# Minibinder mutations against a Shewanella DUF1285 protein

The target is a DUF1285 domain-containing protein from Shewanella.

Target sequence: MTSKKAQLTKVTDAISSLTHDTPLCTEEVIFKINANGDWFYLGGKLPLKFSKLFASILNRIGEEYFLITPVEKLRVSVEHQALMIVDYHSEAGGNFTLKSSINTEHLVSSFEQFIIAEDSITLTLEREVEARLNRACFYRFIDEFIA

Starting minibinder: SLDEEIDEWSKVLLKVDELPDEVFQKVKRDFKKFAKRKRKEAKEEGINLKSPRYQFLGLLILYLEHEEEKRKRRKQ

Predicted complex (target, then binder):
Amino acid sequence: MTSKKAQLTKVTDAISSLTHDTPLCTEEVIFKINANGDWFYLGGKLPLKFSKLFASILNRIGEEYFLITPVEKLRVSVEHQALMIVDYHSEAGGNFTLKSSINTEHLVSSFEQFIIAEDSITLTLEREVEARLNRACFYRFIDEFIA
Amino acid sequence: SLDEEIDEWSKVLLKVDELPDEVFQKVKRDFKKFAKRKRKEAKEEGINLKSPRYQFLGLLILYLEHEEEKRKRRKQ
Repeated sequence: MTSKKAQLTKVTDAISSLTHDTPLCTEEVIFKINANGDWFYLGGKLPLKFSKLFASILNRIGEEYFLITPVEKLRVSVEHQALMIVDYHSEAGGNFTLKSSINTEHLVSSFEQFIIAEDSITLTLEREVEARLNRACFYRFIDEFIA
Repeated sequence: SLDEEIDEWSKVLLKVDELPDEVFQKVKRDFKKFAKRKRKEAKEEGINLKSPRYQFLGLLILYLEHEEEKRKRRKQ
């Protein structure tokens, strides 16, 4: 009882301080890609048509992501990998076509592009953009090619 | 506010692929005029045009240019 009451008091104090002493409007990252490959503009989910187009100009430079046009360079905050792969089709010779959660398609011409770890399969695509297989694709890939 | 205006324009722009060509061209011109006006107002108020909201206007123009290219290809 005492520990639970003390914990609740601390949470209440923190919330009160946030609403009264600190502005709630911190400077937000205008574009964010979460762990599932979903795009956000000012915290609201970006419509799929915009996400698909903007992904075509997404670049990774070092470990940072930018939308780059001849006249614009805009930072994108990426939580994990920028693309979540939700399906793939494999062909003889190690060719793959990957489909992302935002309806982009990516050709992979070498099995060696996949980085296989204990709990994830990732790869680097055009413009140094990183992708990760979702859970279903991960287990399917393990069953087809590793196990 | 600018955020509200961008939101309302975004609703229109998401459906531009459904518009007849003449209407599409009018929407594209009107949005470009809107973006130009907002950038001019920002300059007059000393607001940095490299701020993300104003850069987003440029990305929406890119979206419209992309749709125009698709329309040109469908005609030939």

All structures and outcomes here are predicted rather than measured, and real binding may differ.

1. F56M with H66E ranks better than the starting binder and becomes the template, the best design so far and the base for further mutations. On binder helix 3, M56 keeps the phenylalanine's contacts with target Y41 and F54 but gives up target F31, while E66 still lies against target L53. A flexible methionine may fit the aromatic patch more comfortably, though either mutation could account for the gain.

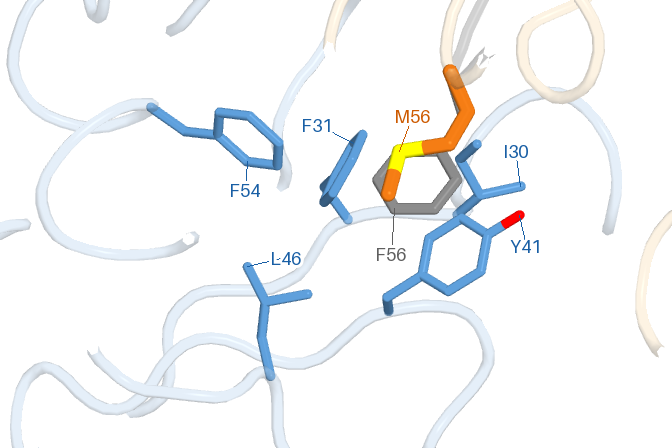
F56M near target F31, Y41 and F54, with the old side chain gray, the new one orange and target residues blue. Dashes in these pictures mark polar contacts in a single prediction; the discussion ignores those that don't recur across predictions.

2. S10D with L14R ranks far worse, so the template stays. On binder helix 1, S10 rests against target F50, and L14 covers target P47, K49 and F50, with a backbone hydrogen bond to that lysine. The mutant cannot be placed reliably, perhaps because charged groups suit this largely nonpolar surface poorly.

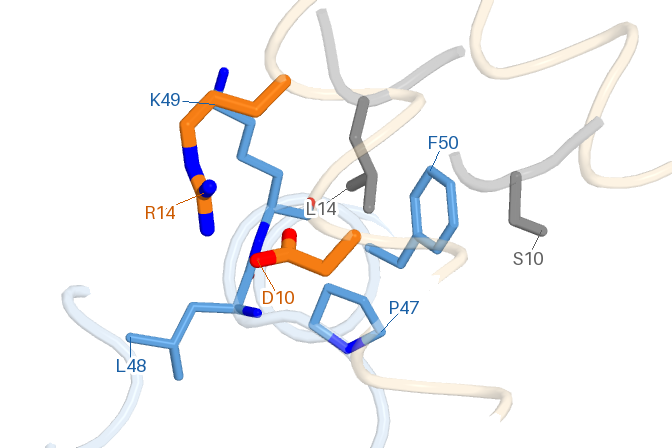
S10D and L14R overlaid on the earlier pose, beside target P47, K49 and F50.

3. The calculation favors A35V, which joins the template. Neither side chain at this helix 2 position touches the target consistently, but contacts appear elsewhere: binder K50 and Q55 hydrogen bond to the backbone of target V71 and K73, respectively, and binder L62 meets target L53. The larger valine may adjust how the binder's helices sit together.

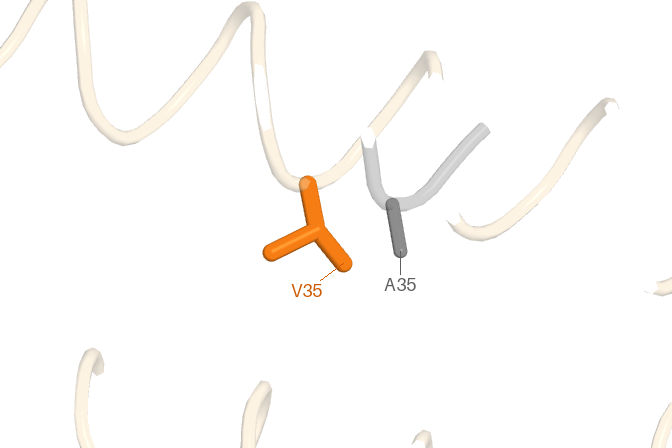
A35V, with no target residue close enough to draw.

4. L14G with Q55F is strongly disfavored and is dropped. No dependable binding mode emerges. Glycine removes the leucine side chain lying across target P47, K49 and F50. On helix 3, phenylalanine replaces a glutamine that leans on target E72 and L74, and its ring cannot hydrogen bond to the target K73 backbone. Either loss could be responsible.

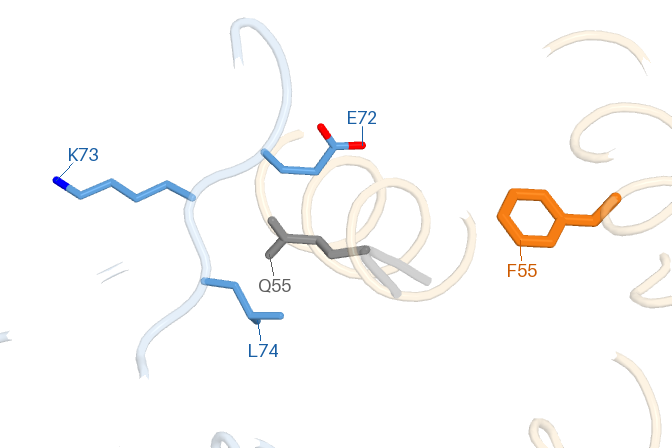
Q55F superimposed on the earlier pose, with target E72, K73 and L74.

5. D3M with Q55N ranks far worse than the template and is not kept. Binder D3, on helix 1, only grazes target L42, whereas binder Q55 engages target E72, K73 and L74. The mutant's placement is uncertain. Asparagine may be too short to make the glutamine's hydrogen bond, but its effect cannot be separated from that of D3M.

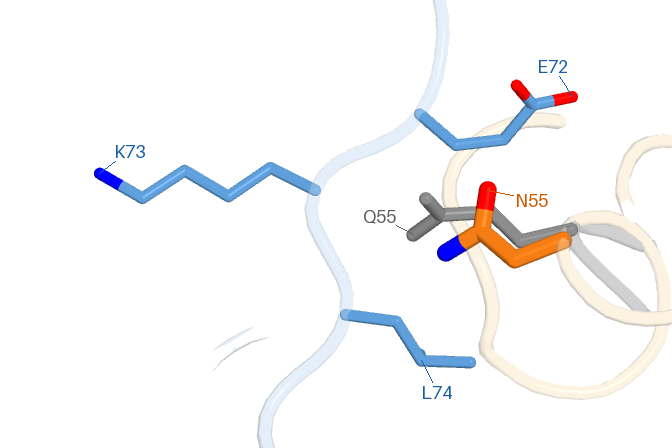
Q55N laid over the earlier pose, next to target E72, K73 and L74.

6. Y63W ranks worse, and the tyrosine stays. Both rings reach from helix 3 to target K49, F50 and L53. With tryptophan, however, binder L14 loses its backbone hydrogen bond to target K49, and binder P52 leaves target L74. The extra bulk seems to be accommodated at the expense of other contacts.

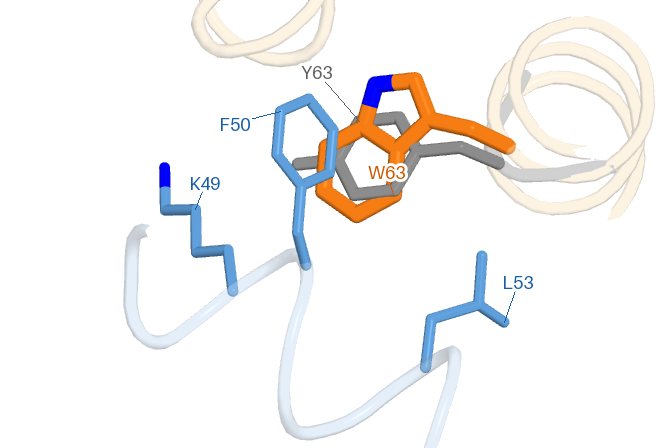
Y63W with target K49, F50 and L53.

7. The calculation strongly disfavors P52Y, leaving the template unchanged. This proline, at the start of helix 3, nestles against target E28, I30 and L74, and the tyrosine mutant gives no credible complex. A large aromatic ring probably does not fit where the compact proline sits.

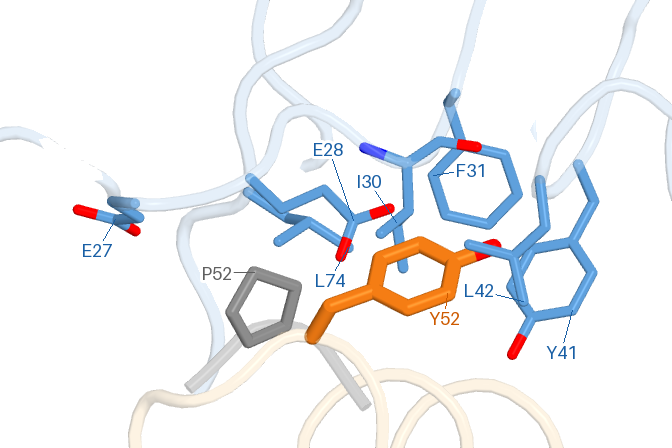
P52Y overlaid on the earlier pose, among target E28, I30, Y41 and L74.

8. I6Q is disfavored and set aside. Either residue at this helix 1 position only brushes target Y41, yet binder K50 loses its hydrogen bond to the target V71 backbone and binder P52 parts from target L74. The local contacts do not explain these losses.

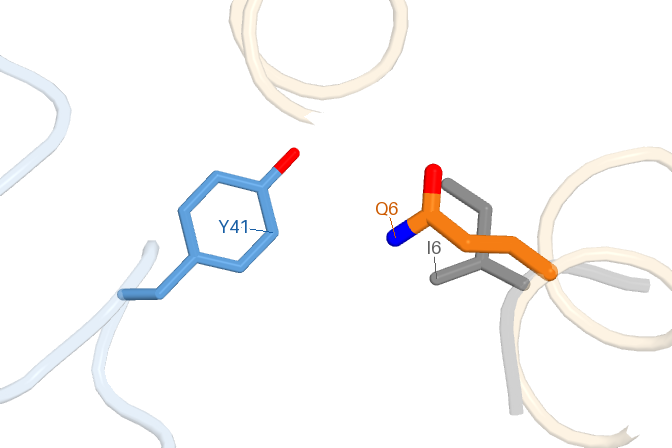
I6Q beside target Y41, with the old binder laid onto the new pose.

9. E45K with L49V ranks better, and both mutations are carried forward. Binder position 45 is on helix 2 and position 49 is in the following loop. Neither holds a contact with the target before or after, so the interface offers no explanation.

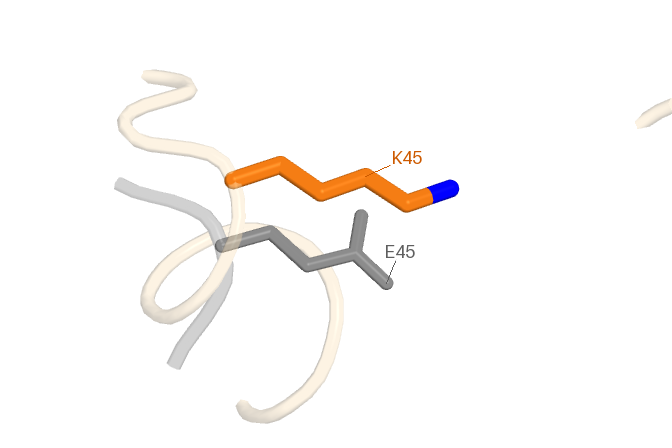
E45K, with no target residue within drawing distance.

10. R53N with L60W ranks far worse and is discarded. In the template's helix 3, R53 forms a salt bridge with target E28 and lies along target L42, while binder L60 touches target F50. The mutant has no well-defined placement. Losing the charge pair, crowding the phenylalanine or both could be the cause.

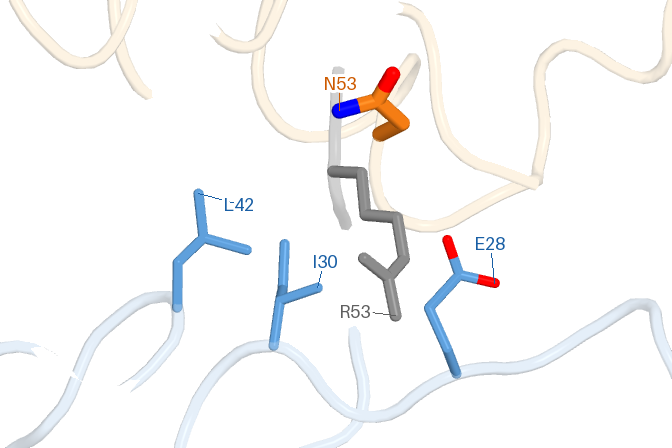
R53N with target E28, I30 and L42.

11. R53I on its own is strongly disfavored, so the arginine remains. The prediction fails to settle on a convincing complex. Isoleucine could in principle offer nonpolar surface to target L42 but cannot pair with target E28, which suggests that the arginine's charge and reach matter.

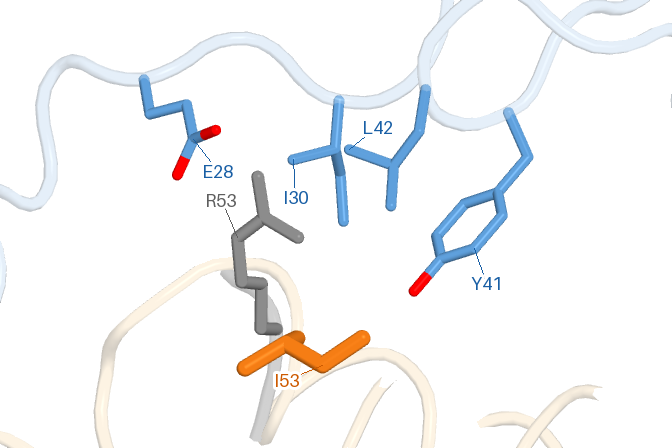
R53I superimposed on the earlier pose, near target E28, I30, Y41 and L42.

12. With I47Y and R53Q, the design ranks far worse, and the template holds. Binder loop position 47 has no persistent target contact either way. Q53 lacks the salt bridge and only skims target Y41 and L42. Binder L59 picks up target L67 and L74, but binder P52 and L62 lose target L74 and L53, respectively, and binder Q55 loses its hydrogen bond. A neutral amide appears to be a poor substitute for arginine here.

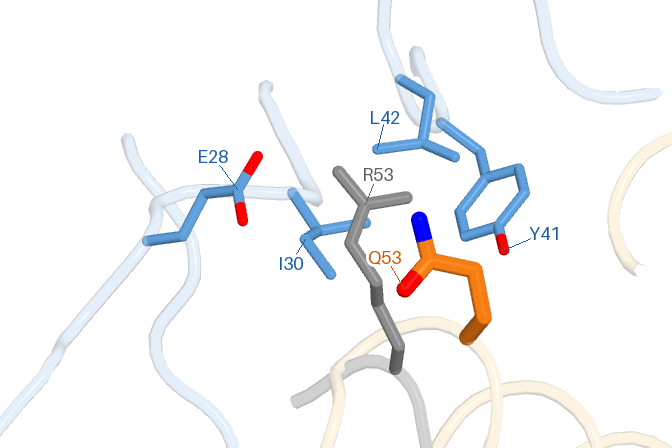
R53Q beside target E28, I30, Y41 and L42.

13. S10V ranks far worse and is not retained. Serine sits against target F50, whereas valine makes no lasting contact. Binder L14 also stops packing against target K49, and binder L62 against target I57. A branched side chain may be too bulky where helix 1 approaches the target ring.

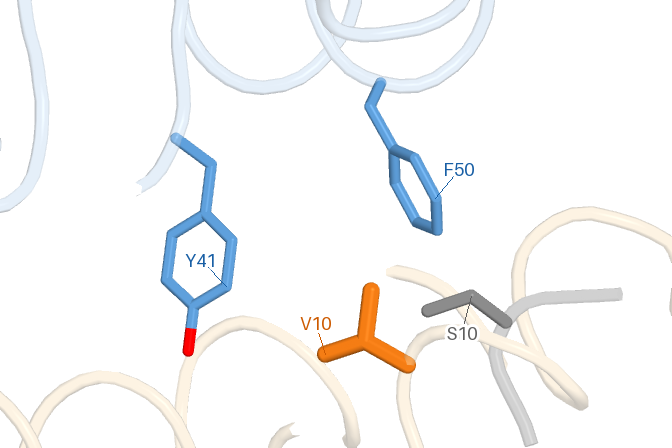
S10V with target Y41 and F50.

14. D30N is favored by the calculation and enters the template. This helix 2 position has no regular target contact with either side chain. Removing a negative charge might help the binder's electrostatics, but the contacts give no reason for the gain.

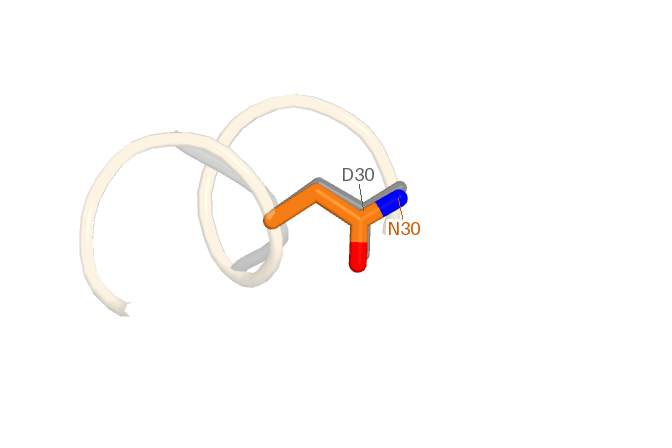
D30N, with no target residue near enough to show.

15. L14D with K26E ranks worse, and neither is kept. D14 retains target P47 and the backbone hydrogen bond to target K49, but no longer packs against that lysine or target F50, which binder L13 now touches. Position 26, on helix 2, stays out of the interface. Lost hydrophobic cover is a plausible cause, although K26E may contribute.

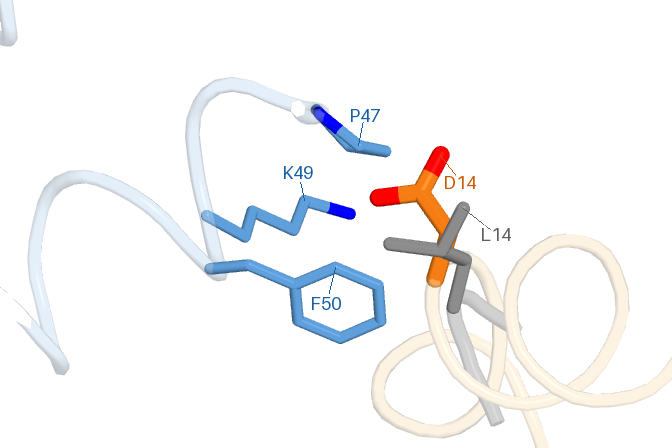
L14D next to target P47, K49 and F50.

16. The calculation strongly disfavors S51W with R53N, and the template stands. In the binder loop, S51 hardly reaches target C25, while W51 lies against target P23 and L24. N53 trades the contacts with target E28 and L42 for a backbone hydrogen bond to target Y41. Binder K50, P52 and Q55 also lose their contacts with target V71, L74 and E72, respectively. The new interactions apparently cannot make up for the old.

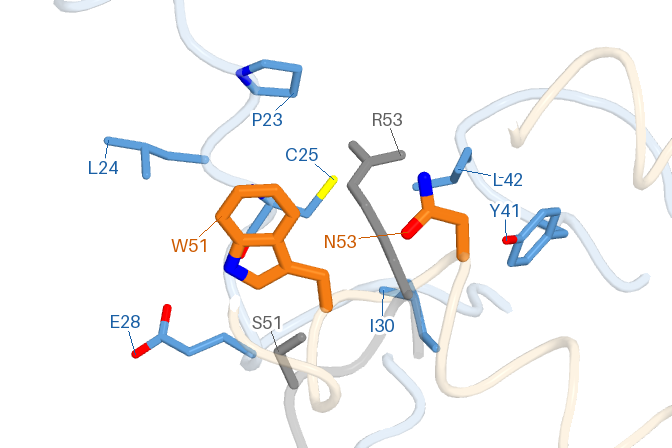
S51W and R53N with target P23, L24, C25, E28, Y41 and L42.

17. V23E with E66N ranks better and becomes the template. Position 23, on helix 2, remains outside the interface. N66 touches target L53 as the glutamate does, while binder L62 loses its contact with that leucine. These contacts do not account for the gain, and neither mutation can be credited alone.

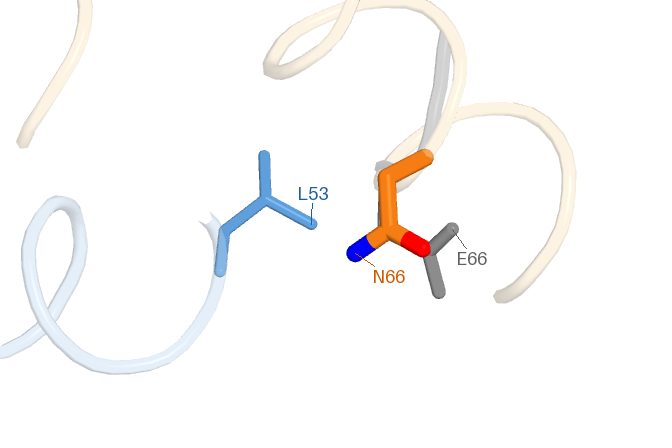
E66N beside target L53.

18. L13M with R53E ranks far worse and is dropped. On helix 1, M13 makes fuller contact with target F50 than leucine does. E53, however, gives up target E28 and L42 and merely grazes target Y41. The binder shifts, its P52 leaving target L74 and its Q55 losing target E72 and K73. Repulsion from target E28 may compound the loss of the salt bridge.

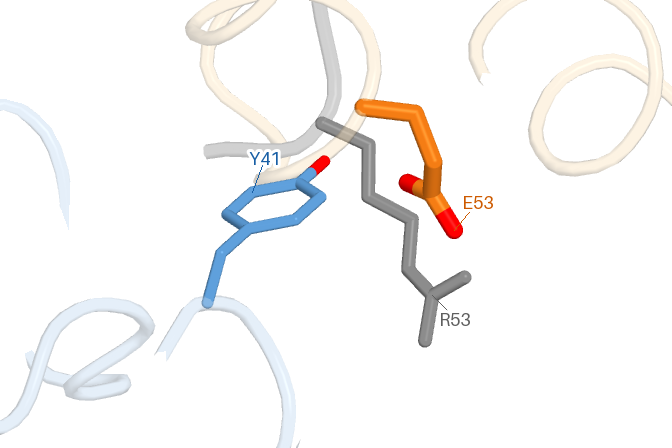
R53E near target Y41, with the old binder laid onto the new pose.

The best design overall is design 17, which carries V23E, D30N, A35V, E45K, L49V, F56M and H66N. It ranks far better than the start, and its interface is predicted with confidence.

Final sequence: SLDEEIDEWSKVLLKVDELPDEEFQKVKRNFKKFVKRKRKEAKEKGINVKSPRYQMLGLLILYLENEEEKRKRRKQ

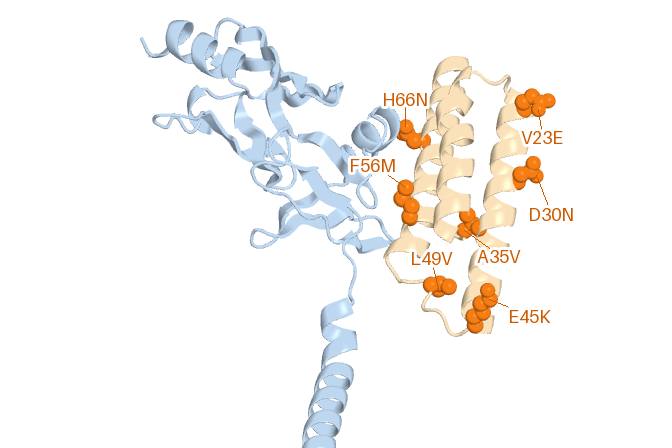
The final complex, with the target pale blue, the binder pale orange and side chains that differ from the start as orange spheres.

The predictions favor a binder whose helix 3 lays nonpolar side chains over the target's hydrophobic surface. Binder M56 and L59 together cover target F31, Y41, F54 and L74, while binder L60, L62 and Y63 cover target F50, L53 and I57. Around these, they favor a compact P52, a long, positive R53 to pair with target E28, and Q55 to reach the target K73 backbone. On helix 1, the preferred design has a nonpolar I6 at target Y41, a small S10 and a hydrophobic L14 at target F50, and an acidic D17 paired with target K49.

The calculation disfavors every design that replaces binder R53 or L14, although only R53I is tested alone. It also argues against extra bulk at binder positions 10, 52 and 63, and against glutamine at position 6. The favored designs keep these residues and vary helix 2, the following loop and positions 56 and 66.